The target was the sulfur reduction protein DsrE from Euzebya.

Target sequence: MRTTVLLSAGDCWPLHLSALLSQKGEEVTVVLLDRGADLARPAHPSNDRVATALAAGAAVLVDTDALRRRGIPPTAVADGIKPTDIPSVGDLLVDATDKAVWL

Starting nanobody, numbered sequentially along the chain: QVQLQESGGGLVQAGGSLRLSCAASGYTSSILMRAWYRQAPGKEREFVAAIFWDGAIYYADSVKGRFTISRDNAKNTVYLQMNSLKPEDTAVYYCAALDEDGRLLSEYWGQGTQVTVSS

Predicted complex (target, then binder):
């Protein structure tokens, strides 16, 4: 099961969900969009939740346009989080996703 | 299929307390998370609190320290204890469940339960 979690509201609980699904054997990709891009900062209070999802085997991507709108330089993105953009997320959803959740 | 029913809303003065209940019936064995959301007039629904099947608990920053989510698995019921209520907590409160497919079961929100906090 290839699962994509679109995280746009900025709450951190979807990272816990992503870790649980990865531990159950799903292939999980988290995409940080809009307010979710704040979770990409290493100083964010919930940074340990990002690290937990990565350790459980989830991929974590951040929309670089969302980073720019929120004033987060690409050099201030936590280790393990990879850049993406909206067209690439569209390709992910069409080509490599069995289920998607937007939170 | 799962059905959720909210109760416990009402009118309360600022600084007061209320306890909301969310009873679940139907097929609940695939539920990963139970949550509370709220919606004030003219605003989008916002997350309030969640409890996962493994016991992990999350709160929105605006309610942290004032609200407590809990559950009674024997009754299939989730509670939201709301203390130190403020006028900005005024909203219709909805409960939700998230299944293992990642869908919020409350996407067919019924009436919810109204909470009104007066000054």
């Amino acid at each position: 099961m290839r699962t994509t979690v679109l995280l746009s509201a900025g709450d951190c609980w979807p990272l816990h969900l992503s870790a649980l699904l990865s531990q159950k054997g799903e292939e999980v990709t988290v995409v940080l969009l809009d307010r979710g891009a704040d979770l990409a900062r290493p100083a964010h209070p919930s940074n340990d939740r990002v690290a937990t999802a990565l350790a459980a085997g989830a991929a974590v991507l951040v929309d670089t346009d969302a980073l720019r709108r929120r004033g987060i330089p690409p050099t201030a993105v936590a280790d393990g989080i990879k850049p993406t953009d909206i067209p690439s997320v569209g390709d992910l959803l069409v080509d490599a996703t069995d289920k998607a959740v937007w939170l | 299929q799962v059905q959720l029913q909210e109760s416990g809303g009402g009118l309360v003065q600022a600084g007061g307390s209320l306890r909301l209940s969310c009873a679940a019936s139907g097929y609940t064995s695939s539920i990963l998370m139970r949550a509370w959301y709220r919606q004030a007039p003219g605003k989008e629904r916002e997350f309030v609190a969640a409890i996962f099947w493994d016991g992990a608990i999350y709160y929105a920053d605006s309610v942290k320290g004032r609200f407590t989510i809990s559950r009674d698995n024997a009754k299939n019921t989730v509670y939201l204890q709301m203390n130190s209520l403020k006028p900005e907590d005024t909203a219709v409160y909805y409960c939700a469940a998230l299944d293992e497919d990642g869908r919020l079961l409350s996407e067919y929100w019924g009436q919810g339960t109204q909470v009104t906090v007066s000054s």

The structures and outcomes described here were all computed, and no binding was measured.

The first candidate, M33F in the nanobody's CDR1, was predicted to bind more weakly than the starting design. M33 had rested against the target's W13, and with phenylalanine there the complex could not be modelled reliably. A rigid aromatic ring may have been too bulky for the space beside the tryptophan. The starting design remained the parent, the best design so far and the one on which the next candidate was built.

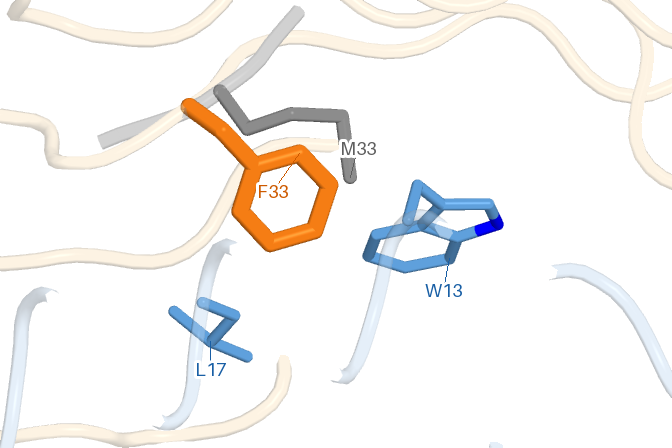
M33F beside target W13 and L17, with the old side chain in gray, the new one in orange and the target's residues in blue. Throughout, dashed lines are the polar contacts of just the one model drawn; the text counts only contacts that most of the models share.

F52Y, in CDR2, brought a large predicted loss. In the parent, F52 lay across target W13, H16, L17 and L20, a mostly hydrophobic helical surface, whereas the tyrosine version had no dependable placement on the target. Tyrosine adds only a hydroxyl, so a plausible reading is that this snug, greasy site had neither room nor a hydrogen-bonding partner for it. F52 was retained.

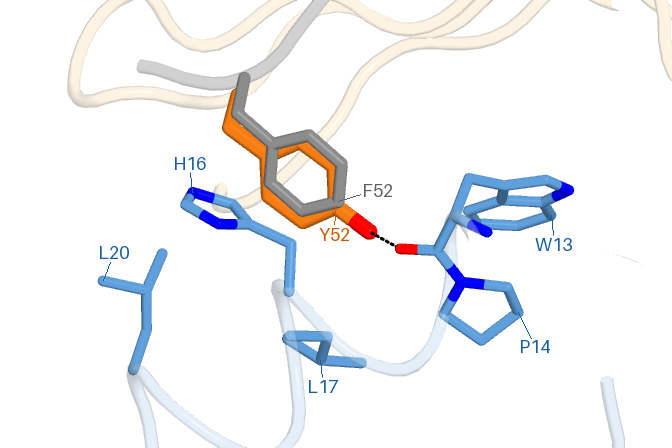
F52Y with target W13, P14, H16, L17 and L20.

With E107L in CDR3, the nanobody was predicted to bind much more tightly. The glutamate had made no consistent contact with the target, and the leucine only grazed target L103, so direct contact explained little. More changed elsewhere in the loop. Binder L105 now packed against target V101, and binder E100 exchanged a backbone hydrogen bond to target K99 for a salt bridge with that residue, although it also came near the negative charge of target E26. Removing a charge beside a hydrophobic strand residue may have let CDR3 settle in a better position. This candidate became the parent.

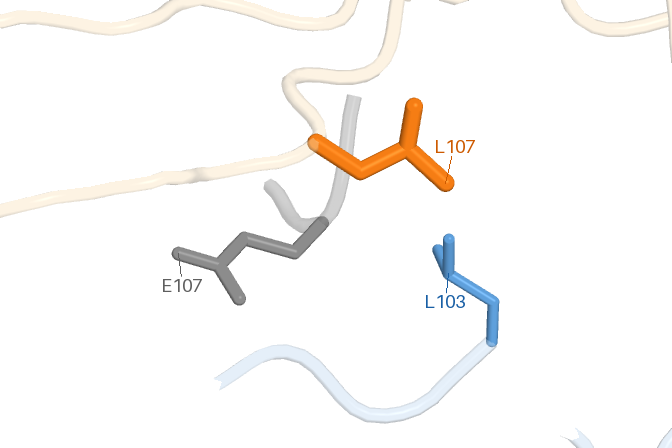
E107L near target L103, with the old binder laid onto the new pose.

M33V, back in CDR1, gave a predicted gain. Valine leaned on target W13 just as methionine had, so the contacts alone did not account for the difference. A branched aliphatic side chain has less freedom to lose on binding than a flexible methionine, and it avoids the bulk of the phenylalanine tried earlier, which may be why it suited this spot. V33 was carried forward.

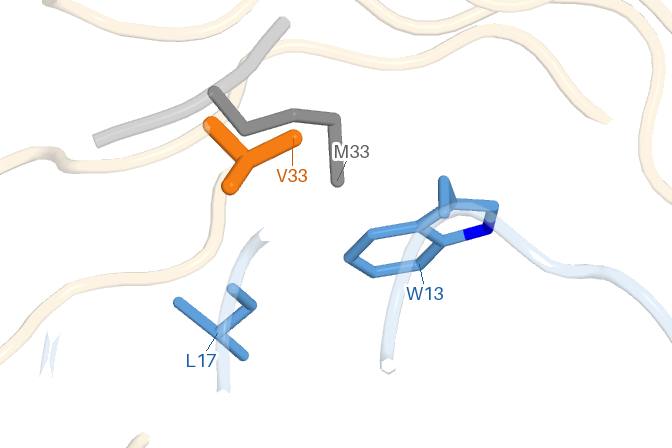
M33V next to target W13 and L17.

The next candidate combined W53Y in CDR2 with L104F in CDR3 and was predicted to bind more tightly. Neither position changed partners: Y53 sat against target L20 as the tryptophan had, and F104, like the leucine, only brushed target K99. The smaller, more polar tyrosine may have suited the edge of the hydrophobic patch, but the contacts showed no clear cause, and neither replacement was tested alone. Both passed into the new parent.

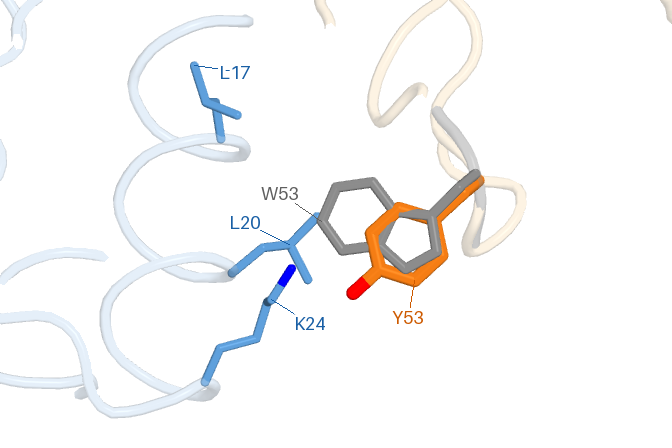
W53Y with target L17, L20 and K24.

V33L left predicted binding essentially unchanged. Leucine kept the CDR1 contact with target W13. The hydrogen bond from framework Y37 to that tryptophan disappeared, while target K99 picked up a backbone hydrogen bond from binder D101 and packing from binder L105. These shifts may have offset one another, and position 33 appeared to accept either branched aliphatic residue. The parent kept its valine.

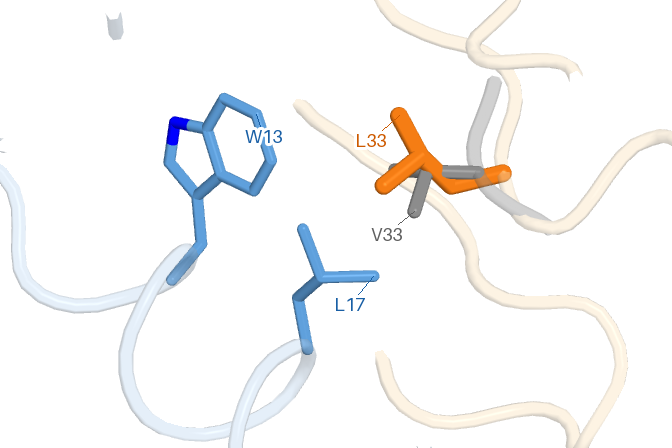
V33L alongside target W13 and L17.

A predicted loss followed from L105K in CDR3. The lysine still lay against target V101, as the leucine had, and its backbone formed hydrogen bonds with the backbone of target A100 and W102. Binder R103 added a backbone hydrogen bond to target A100, binder F104 packed against the same alanine, and binder L98 reached target V101. Meanwhile, binder E100 moved away from target E26 and lost its salt bridge with target K99. That lost bridge, or the cost of putting a charge on a hydrophobic strand surface, may have outweighed the added contacts. L105 stayed.

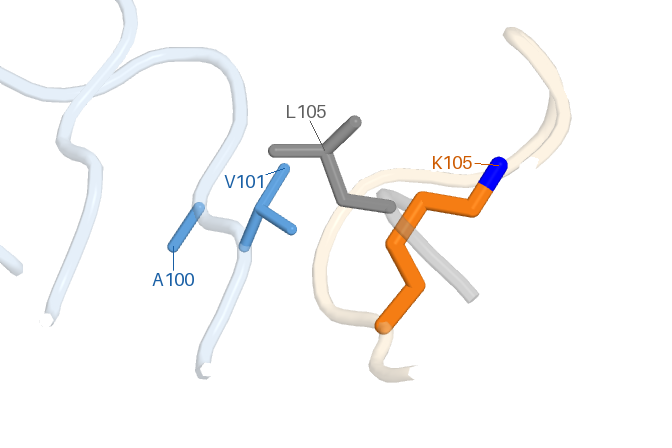
L105K by target A100 and V101, with the old binder laid onto the new pose.

Pairing F52P with D54S, both in CDR2, produced a large predicted loss. In the parent, F52 covered the target helix from W13 to L20, while D54 hydrogen-bonded to target H16 and touched L20. The candidate yielded no trustworthy model of the complex. Proline removes the aromatic surface and constrains the backbone, and serine may be too short to stand in for the aspartate, but their shares of the damage could not be separated. Neither was kept.

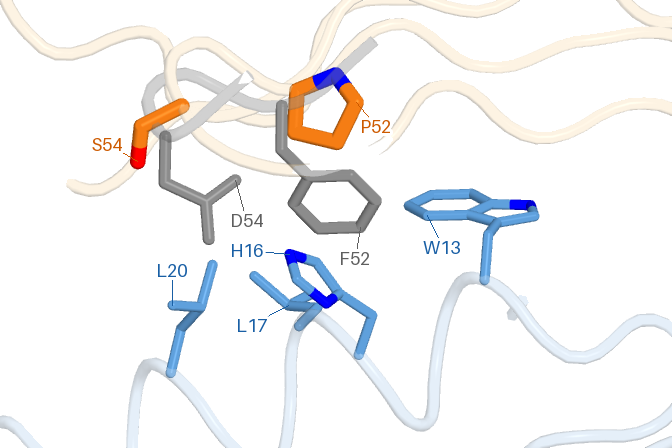
F52P and D54S with target W13, H16, L17 and L20.

R103E reversed a charge in CDR3 and made no appreciable difference to predicted binding. The arginine had only skimmed target D98 and K99, and the glutamate stayed in marginal contact with K99 without forming a salt bridge. Binder L105 also gained packing against that lysine. Position 103 was probably too peripheral for its charge to matter much, and the parent went on unaltered.

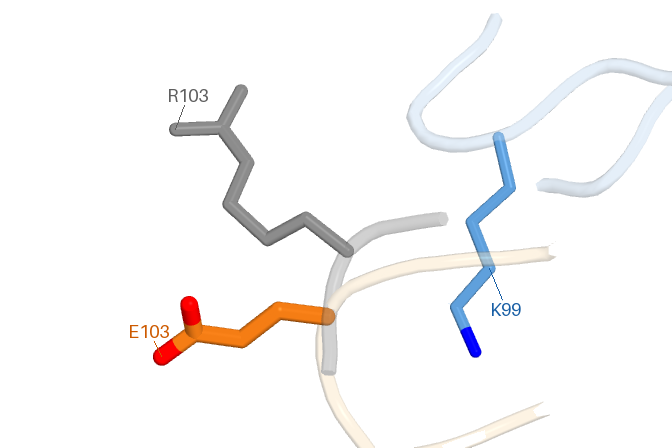
R103E near target K99.

The candidate carrying E100I, in the same loop, was predicted to bind more weakly. E100 had formed salt bridges with target K24 and K99 and packed along K99, whereas isoleucine made only glancing contact with target L21, E26 and K99. The replacement removed the unfavorable charge next to E26, but attraction to the lysines was apparently worth more than that relief. The glutamate remained.

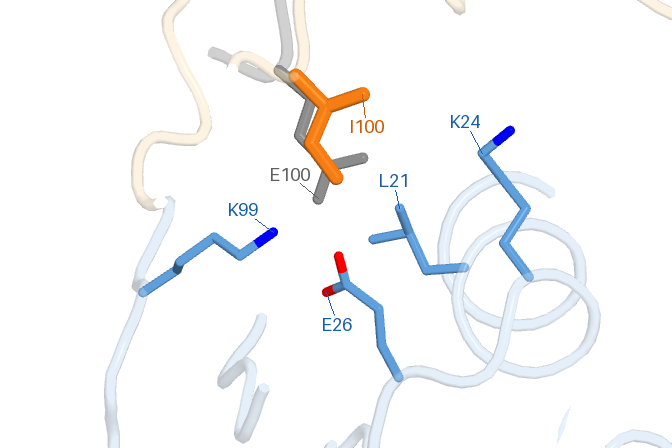
E100I among target L21, K24, E26 and K99.

Predicted binding held about level with L98V, also in CDR3. The leucine had touched target L17, and the shorter valine met target W13 instead. Binder Y37 and A50 also packed against W13, and binder L105 against target K99. This looked like an even trade of one set of hydrophobic contacts for another, and the replacement was not adopted.

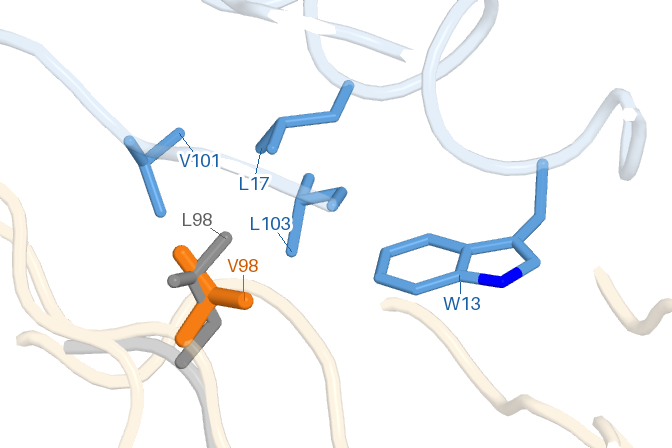
L98V with target W13, L17, V101 and L103.

With F52R and Y58R together in CDR2, the nanobody was predicted to bind far more weakly. The parent's F52 covered the hydrophobic face of the helix, and its Y58 packed against target C12, W13, H16 and R49 while hydrogen-bonding to H16 and R49. No convincing bound arrangement emerged for the arginines. They would probably have placed charge on a nonpolar surface and close to the positive R49, though either replacement might have been enough to cause the loss. Both were discarded.

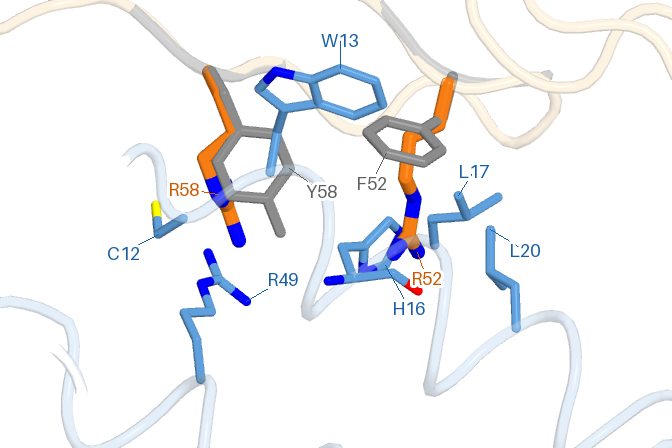
F52R and Y58R with target C12, W13, H16, L17, L20 and R49, the variant laid onto the earlier design's pose.

V33M in CDR1 and E100L in CDR3 together led to a large predicted loss. Methionine still contacted target W13, but the hydrogen bond from binder Y37 to that residue was gone. L100 gave up the salt bridges to target K24 and K99 and sat only loosely near them and target L21 and E26. A new contact between binder R103 and target M1 did not make up the difference. Earlier single replacements had favored valine over methionine at 33 and glutamate over a hydrophobic residue at 100, so both changes probably contributed. The parent stood.

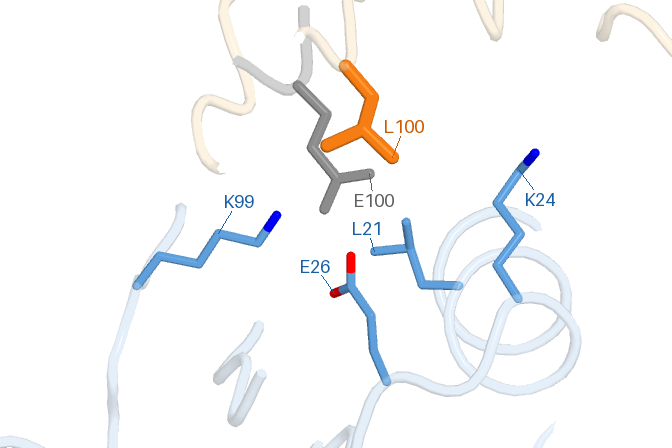
E100L amid target L21, K24, E26 and K99.

Another candidate joined L32R in CDR1 to F52S in CDR2 and was predicted to bind much more weakly. L32 had rested on target L17, which was also part of the surface under F52, and the altered nanobody could not be placed on the target with any certainty. Exchanging these hydrophobic residues for a charged one and a small polar one probably stripped the helix of its nonpolar partners. Their separate effects were unknown, and neither went forward.

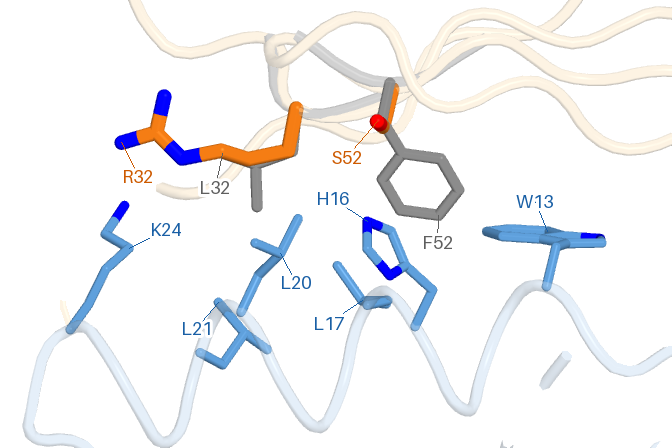
L32R and F52S with target W13, H16, L17, L20, L21 and K24, the variant laid onto the earlier design's pose.

Y58F in CDR2, combined with E100D in CDR3, delivered a predicted gain. F58 kept the ring's packing against target C12, W13, H16 and R49 while giving up the hydrogen bonds to H16 and R49. The shorter D100 kept the salt bridge to target K99 and stayed near E26, but lost the bridge to K24 and the packing along K99, which binder L105 now contacted. The ring at 58 and the negative charge at 100 therefore seemed to be the features that mattered. The contacts did not clearly explain the gain, nor could it be assigned to either replacement. The pair was carried into the parent.

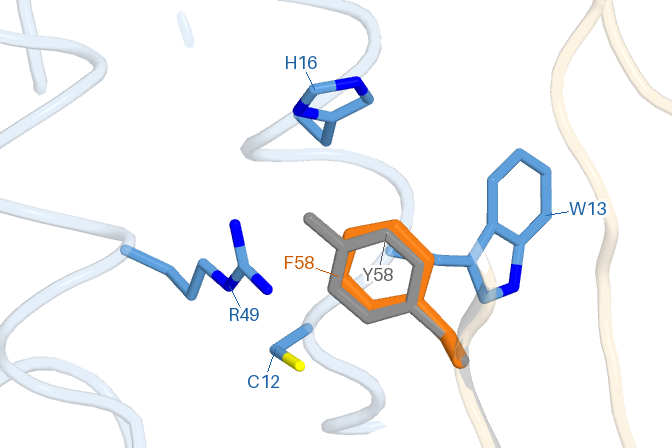
Y58F against target C12, W13, H16 and R49.

D54E in CDR2 with R103F in CDR3 was predicted to bind about as tightly as the parent. The longer acid preserved both the hydrogen bond to target H16 and the contact with target L20, although neighboring binder Y53 no longer packed against L20. F103 merely brushed target K99, again suggesting that this position contributed little. These replacements were not taken up.

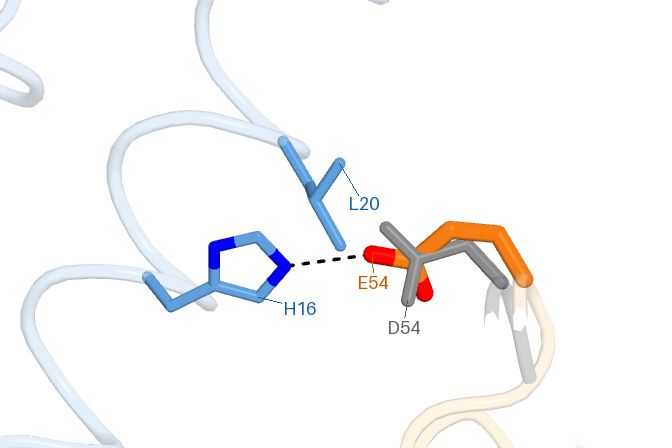
D54E beside target H16 and L20.

The best design overall was the one that came from adding Y58F and E100D. It differed from the start by M33V, W53Y, Y58F, E100D, L104F and E107L, its interface was modelled with confidence, and it was predicted to bind much more tightly than the starting nanobody.

Final sequence: QVQLQESGGGLVQAGGSLRLSCAASGYTSSILVRAWYRQAPGKEREFVAAIFYDGAIFYADSVKGRFTISRDNAKNTVYLQMNSLKPEDTAVYYCAALDDDGRFLSLYWGQGTQVTVSS

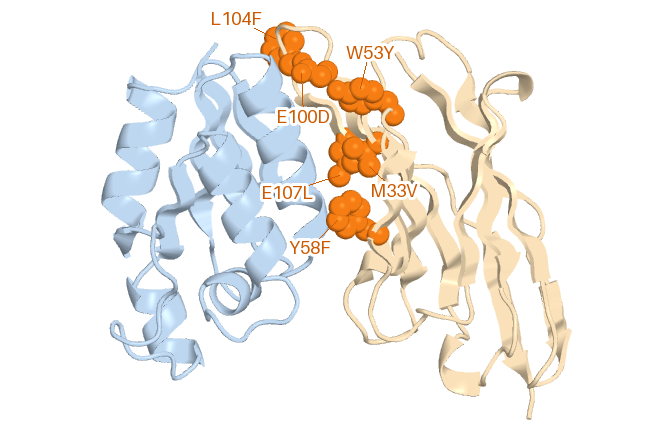
The whole final complex, with the target in pale blue, the binder in pale orange and the side chains that differ from the start as orange spheres.

The predictions favored a binder that covered the target's helical patch of W13, H16, L17 and L20 with well-fitted hydrophobic side chains. Phenylalanine at binder position 52 was central, and every candidate that replaced it suffered a large predicted loss, even when the only change was an added hydroxyl. Around it, the preferred residues were an aromatic at 58, valine or leucine at 33, and leucine or valine at 98, with tyrosine at 53 and an acid of either length at 54 to hydrogen-bond with target H16. The framework also took part in the final model, with Y37 and F47 on target W13 and E44 paired with target R35, though these positions were never varied.

In CDR3, the predictions favored an acid at 100 to meet target K99, leucine at 105 against the strand around target V101, and leucine over glutamate at 107, while position 103 tolerated very different side chains. They argued against phenylalanine or methionine at 33, a hydrophobic residue at 100, lysine at 105 even when it brought extra backbone hydrogen bonds, and above all against disturbing the phenylalanine at 52.